# Mutating a nanobody against a Rhizobium PepSY domain protein

The target was a PepSY domain-containing protein from an unclassified Rhizobium, and the binder was a nanobody of 120 residues. All structures and binding effects described here were predicted by computation, and none was measured in a laboratory.

Target sequence: MRILFTAAFASLAFSAWASPFCTKEPESVWLSDAVVRERAVATGNSVEVFKKTKGNCYEVYGRNAKGKRVEIYYHPVTGEIVEEH

Starting nanobody: QVQLQESGGGLVQAGGSLRLSCAASGSIGSIDLMGWYRQAPGKQRELVAAIPSGGSTYYANSVKGRFTISRDNAANTVYLQMNSLKPEDTAVYYCNVRSIYPGAIVTDYWGQGTQVTVSS

The two are predicted to dock like this:
């Protein structure tokens, strides 16, 4: 007598939003690219890719001091980290 | 320690003028931006005008042509000249100073606010 337990895994559907929203403030009041790059470096990261996102964030791809890949989203007005992977 | 000293608010008739001042003192760092925000009762705080150290001055559409922001870098002071005032300009006005310290440490300072009331 074989009892089959079927476990139903509910797929968690993540939203199509690929990156966070940071600000509605105009780019004229954003921190410069150079300040945000310097902040990433000062906190121990290399900066391999630097870009502006559709959600009005600065995004850094790079590596931390341990050589691990990091993806960091910075608030462009305050310079604070909004999300980090 | 940093302090912002705001002044120049008050009660004025529609069509009148006021000049706001905000002087920053203390260990202020390298000033990156100075600006003015306002908040009317029951509304969210909104950016009015800003003057970056290395860029173009910003004005909200609602104040363009009536308000002028300026700064005195030697005195670490920002001004807002408000002309042709309307009742809709009634709000608490907040000075904002953004400073950058060694290590790219970014700090925002805020004044306590100064009331501007425009009567019809």
């Amino acid at each position: 007598m074989r009892i089959l337990f079927t476990a139903a895994f509910a797929s968690l559907a993540f939203s199509a939003w690929a990156s966070p929203f940071c600000t509605k403030e105009p780019e004229s009041v954003w921190l410069s690219d150079a300040v945000v790059r310097e902040r990433a470096v000062a906190t121990g990261n290399s900066v391999e890719v630097f870009k502006k996102t559709k959600g009005n964030c600065y995004e850094v791809y790079g590596r931390n001091a341990k050589g691990k890949r990091v993806e960091i989203y910075y608030h462009p007005v305050t310079g604070e980290i909004v999300e980090e992977h | 320690q940093v302090q912002l000293q705001e002044s120049g608010g008050g009660l004025v008739q529609a069509g009148g003028s006021l000049r706001l001042s905000c002087a920053a003192s203390g260990s202020i760092g390298s000033i990156d931006l100075m600006g003015w925000y306002r908040q009317a009762p029951g509304k969210q705080r909104e950016l009015v005008a800003a003057i970056p150290s290395g860029g173009s001055t910003y004005y909200a559409n609602s104040v363009k042509g009536r308000f002028t922001i300026s700064r005195d870098n030697a005195a670490n002071t920002v001004y807002l000249q408000m002309n042709s005032l309307k009742p809709e300009d009634t709000a608490v006005y907040y000075c904002n100073v953004r400073s950058i310290y060694p290590g790219a440490i970014v700090t925002d300072y805020w004044g306590q606010g100064t009331q501007v009331t425009v009567s019809s």

Residues are numbered sequentially along each chain, not by an antibody scheme. In the starting model, the binder's Leu33, in CDR1, rested on target Val29. Framework Leu47 lay against target Pro26 and Val29, and Tyr58 of CDR2 also met Pro26.

CDR3 supplied the other main contacts. Its Arg98 hydrogen-bonded to the backbone of target Val29 and Val77 and leaned on Leu31, while its Val106 sat against target Leu31 and Thr78. Binder Ile100 and Ala104 faced a target helix bearing Val35, Glu38 and Arg39.

Each step made one mutation in the template, meaning the best design up to that point, and was judged against it.

## Step 1: Leu33 to Ala

Introducing Leu33 to Ala into the binder greatly decreased its predicted affinity for the target. The leucine had covered target Val29, and with alanine the complex could no longer be modelled with confidence. A lone methyl group was probably too short to maintain this hydrophobic contact.

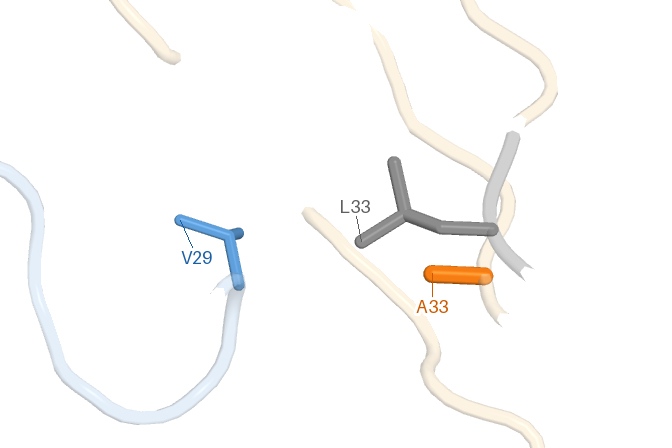
Leu33 to Ala beside target Val29, with the old side chain in gray, the new one in orange and target residues in blue. Each close-up shows one of several predicted models, with close polar atoms joined by dashes; the text goes by what most predictions agree on, which may be fewer bonds.

## Step 2: Asp32 to Leu

From what the model said, Asp32 to Leu likely diminished binding severely. This CDR1 aspartate had only grazed target Leu31, and the mutant had no reliable bound position. So faint a contact does not explain the loss, although the aspartate may have helped to shape its own loop.

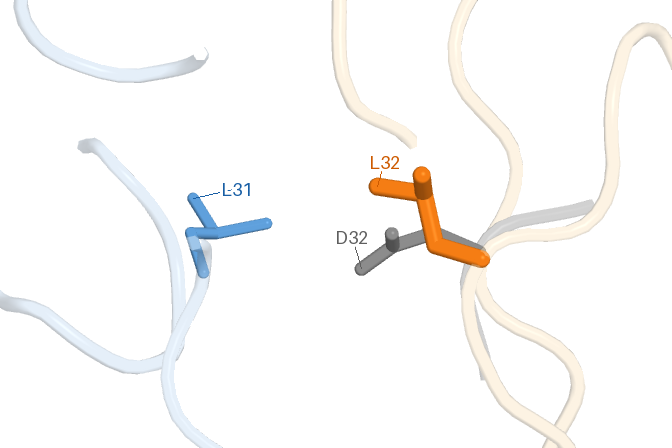
Asp32 to Leu, shown with target Leu31.

## Step 3: Leu33 to Ile

The computed verdict on Leu33 to Ile was reduced binding. Isoleucine still lay against target Val29, as leucine had. The two are equal in size and similarly hydrophobic, but isoleucine branches closer to the backbone, so shape apparently mattered here too.

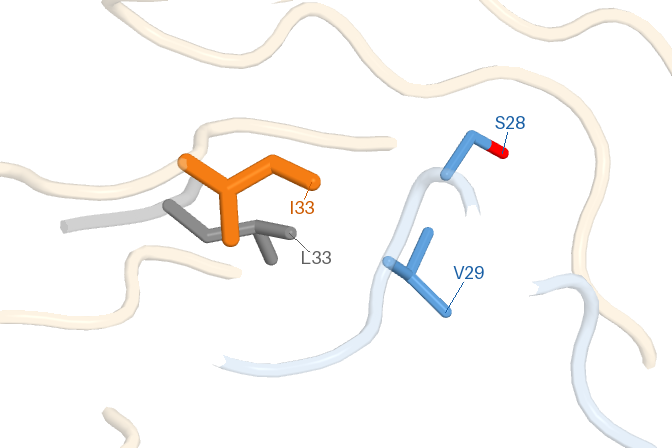
Leu33 to Ile, shown with target Ser28 and Val29.

## Step 4: Arg98 to Val

Carrying Arg98 to Val, the nanobody was predicted to be a far weaker binder than the template. The arginine had bridged two separate stretches of the target by bonding to the backbone at Val29 and Val77. Valine's short side chain cannot form hydrogen bonds, which probably explains why no dependable complex emerged.

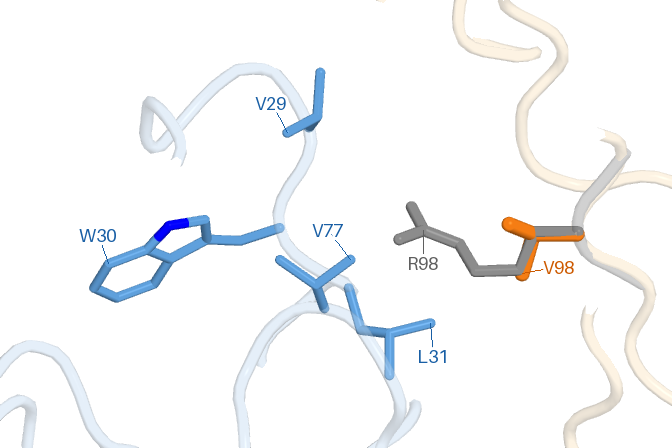
Arg98 to Val, laid onto the template's pose, with target Val29, Trp30, Leu31 and Val77.

## Step 5: Arg98 to Ile

In silico, Arg98 to Ile lowered affinity for the target sharply. The binder's placement again became uncertain. Isoleucine offers more nonpolar surface than valine for a neighbour such as target Leu31, but it too lacks the guanidinium group with which arginine donates hydrogen bonds.

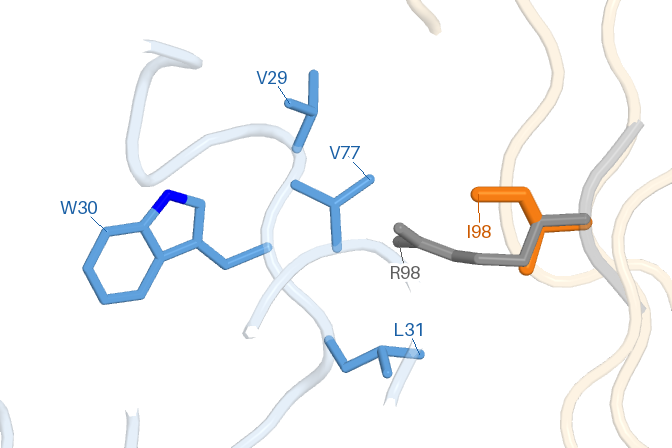
Arg98 to Ile, laid onto the template's pose, with target Val29, Trp30, Leu31 and Val77.

## Step 6: Ala104 to Gly

Introducing Ala104 to Gly increased the binder's predicted affinity. The alanine had pressed against target Glu38 and Arg39, with a backbone hydrogen bond to Arg39. Glycine only brushed these residues and Val35, but the binder's neighbouring Gly103 gained backbone hydrogen bonds to both Glu38 and Arg39.

Glycine permits backbone angles that other residues disfavor, and it may have let CDR3 settle more closely along the helix. This design became the template.

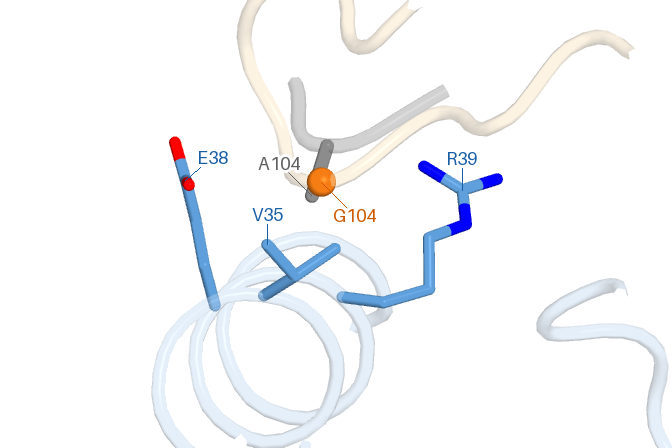
Ala104 to Gly, shown with target Val35, Glu38 and Arg39.

## Step 7: Asp108 to Leu

According to the model, Asp108 to Leu likely enhanced binding. The aspartate, late in CDR3, had scarcely reached target Thr78, whereas leucine packed against this loop residue. Threonine carries a methyl group as well as a hydroxyl, and leucine could plausibly cover it without the cost of stripping water from a charge. The mutation joined Gly104 in the template.

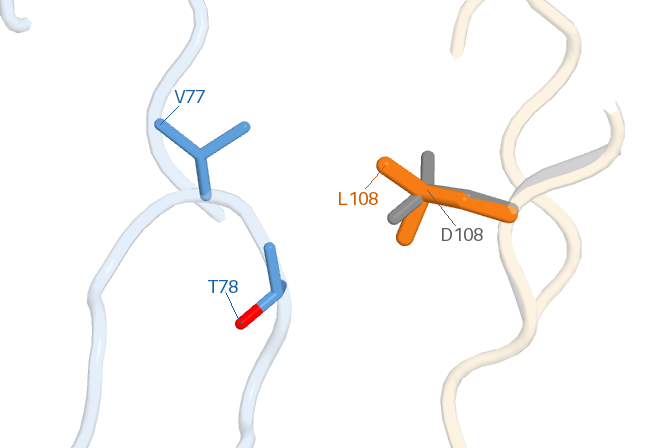
Asp108 to Leu, shown with target Val77 and Thr78.

## Step 8: Tyr58 to Phe

The predicted verdict on Tyr58 to Phe was essentially unchanged binding. Both rings rested on target Pro26, a common pairing of an aromatic face with proline. The contact therefore seemed to depend on the ring and little on the hydroxyl. The template kept tyrosine.

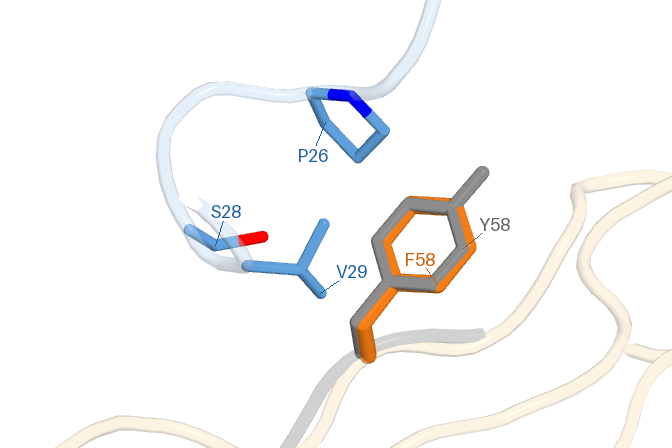
Tyr58 to Phe, shown with target Pro26, Ser28 and Val29.

## Step 9: Ile100 to Leu

With Ile100 to Leu, the modelled binder was probably no different in strength from the template. Leucine took over the contact with target Val35. Elsewhere, binder Leu47 gained a contact with target Glu25, and binder Tyr58 one with target Val29, but these brought no clear advantage. The mutation was not carried forward.

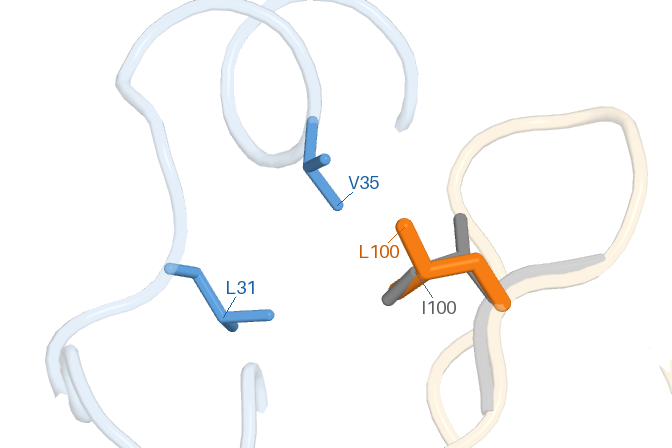
Ile100 to Leu, shown with target Leu31 and Val35.

## Step 10: Gly103 to His

In silico, Gly103 to His hardly altered affinity. Histidine preserved the backbone hydrogen bonds to target Glu38 and Arg39 and added a contact with Ala42, a turn farther along the helix. Meanwhile, the binder's Ile105 lost the contact it had with Arg39 in the template. Gain and loss may have cancelled, and glycine stayed.

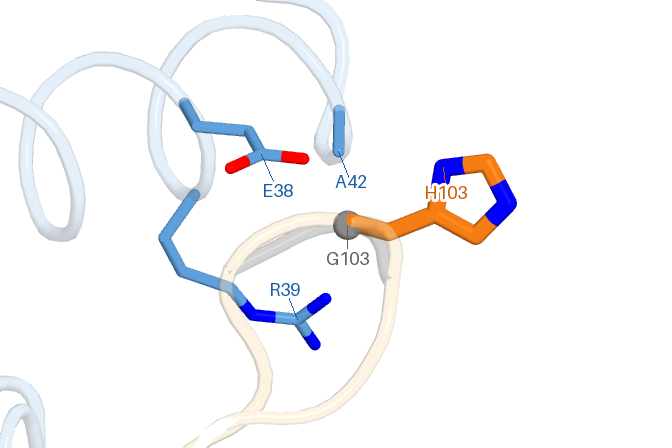
Gly103 to His, shown with target Glu38, Arg39 and Ala42.

## Step 11: Gly104 to Arg

Introducing Gly104 to Arg decreased the computed affinity. Where glycine had made only glancing contact, arginine lay against target Glu38 and Arg39 and formed a salt bridge with Glu38. However, binder Gly103 lost its backbone hydrogen bond to Glu38, and binder Ile105 came away from Arg39.

Both alanine and arginine had now fared worse than glycine here, suggesting that a side chain disturbed the fit of the loop by more than its own contacts repaid. The template retained Gly104.

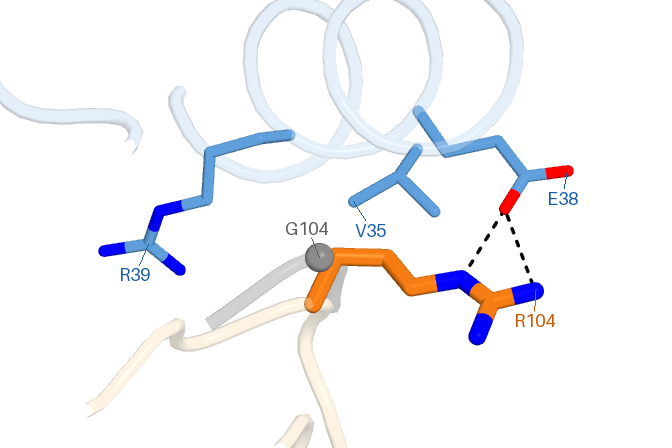
Gly104 to Arg, shown with target Val35, Glu38 and Arg39.

## Step 12: Ile100 to Val

From what the model said, Ile100 to Val likely had little effect on binding. Valine, one carbon smaller, still reached target Val35. With three aliphatic residues performing alike, this contact appeared tolerant of small changes in size and branching. Isoleucine remained in place.

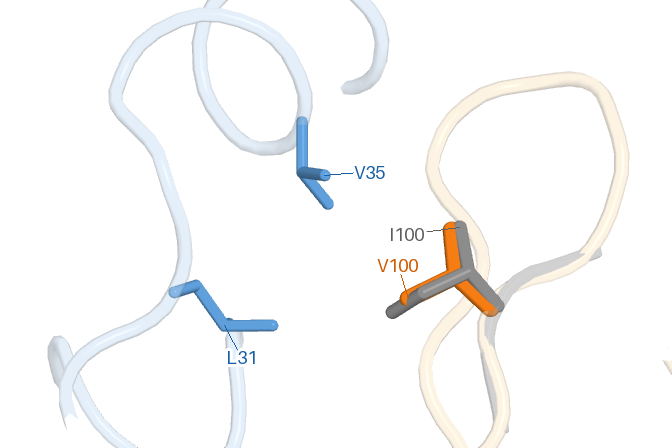
Ile100 to Val, shown with target Leu31 and Val35.

## Step 13: Val106 to Glu

The computed verdict on Val106 to Glu was greatly reduced binding. The valine had nestled against target Leu31 and Thr78, and the mutant yielded no trustworthy bound structure. A longer, charged side chain was probably hard to accommodate on this largely nonpolar surface, where neither residue could balance its charge.

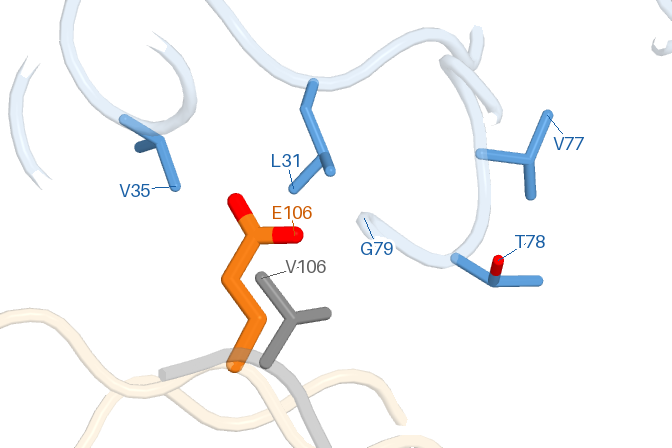
Val106 to Glu, laid onto the template's pose, with target Leu31, Val35, Val77, Thr78 and Gly79.

## Step 14: Leu33 to Asp

Carrying Leu33 to Asp, the nanobody was expected to bind far more weakly than the template. The model could not place it on the target with confidence. Aspartate branches at the same atom as leucine, but it offers target Val29 a carboxylate in place of two methyl groups. Together with the alanine and isoleucine results, this suggested a need for leucine's reach, shape and hydrophobicity in combination.

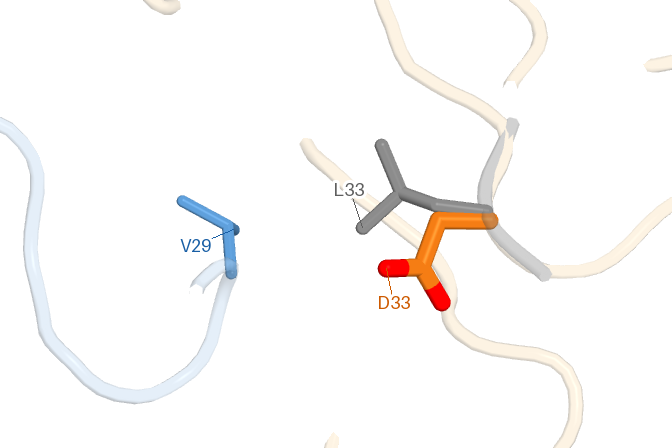
Leu33 to Asp, laid onto the template's pose, with target Val29.

## Step 15: Arg98 to Leu

In silico, Arg98 to Leu lowered affinity steeply. As with valine and isoleucine, no convincing complex was found. None of the three could reproduce the hydrogen bonds to the backbone of target Val29 and Val77, so nonpolar contact near Leu31 was apparently no substitute for them.

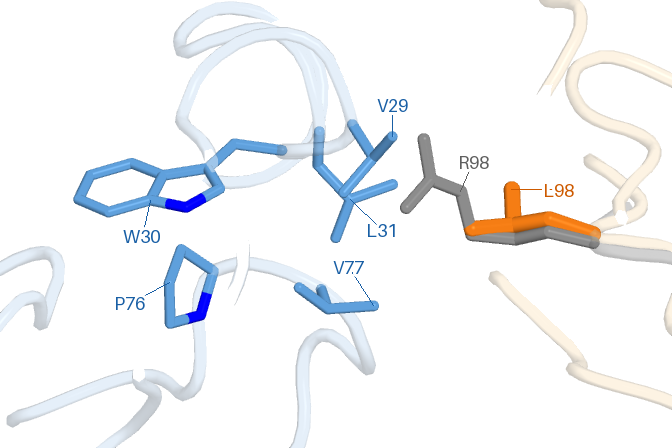
Arg98 to Leu, laid onto the template's pose, with target Val29, Trp30, Leu31, Pro76 and Val77.

## Step 16: Gly103 to Lys

Introducing Gly103 to Lys left the predicted affinity about the same. Like histidine, lysine kept the backbone hydrogen bonds to target Glu38 and Arg39 and reached Ala42. Position 103 thus seemed to contribute through its main chain, with little to gain from either side chain. The mutation was not adopted.

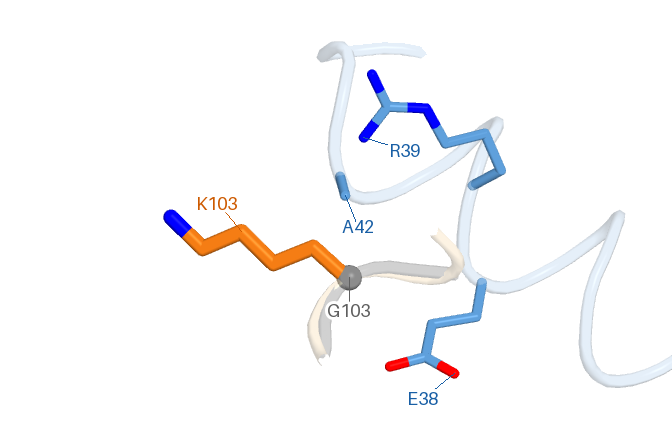
Gly103 to Lys, shown with target Glu38, Arg39 and Ala42.

## The resulting design

The best design combined Ala104 to Gly with Asp108 to Leu. It was predicted to bind far better than the starting nanobody, and its interface was modelled with confidence.

Final sequence: QVQLQESGGGLVQAGGSLRLSCAASGSIGSIDLMGWYRQAPGKQRELVAAIPSGGSTYYANSVKGRFTISRDNAANTVYLQMNSLKPEDTAVYYCNVRSIYPGGIVTLYWGQGTQVTVSS

In this model, binder Gly103 and Ile105 engaged the target helix, and binder Leu108 joined Val106 on target Thr78. Framework Tyr37, though never mutated, touched and hydrogen-bonded to target Glu25.

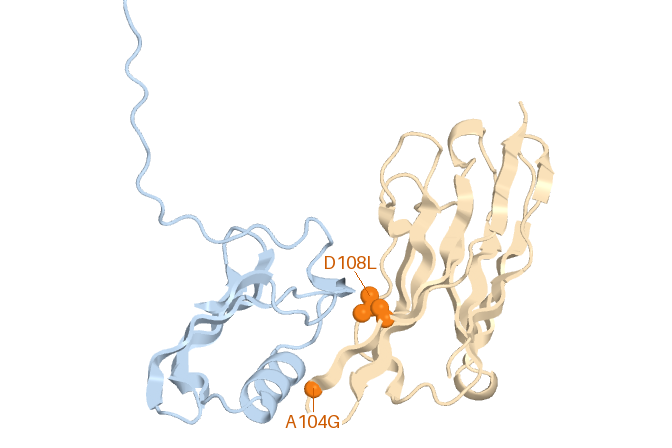
The whole final complex, with the target in pale blue, the binder in pale orange and the side chains that differ from the start as orange spheres.

## What this target wants from a binder

The predictions favored a hydrogen-bonding anchor surrounded by well-fitted nonpolar contacts. The anchor was binder Arg98, reaching the backbone of target Val29 and Val77. Around it, they favored leucine at binder position 33 against Val29, valine at 106 against Leu31 and Thr78, and leucine at 108 against Thr78. At the helix bearing Glu38 and Arg39, they favored glycine at binder position 104, with the backbone of 103 forming the hydrogen bonds.

There was more freedom elsewhere in the binder. Position 58 accepted tyrosine or phenylalanine over target Pro26, position 100 accepted isoleucine, leucine or valine on Val35, and position 103 accepted glycine, histidine or lysine.

The predictions argued against aliphatic replacements for Arg98, shortening or rebranching Leu33, a negative charge at 33 or 106, and leucine in place of Asp32. They also disfavored a side chain at 104, even one that formed a salt bridge with the target.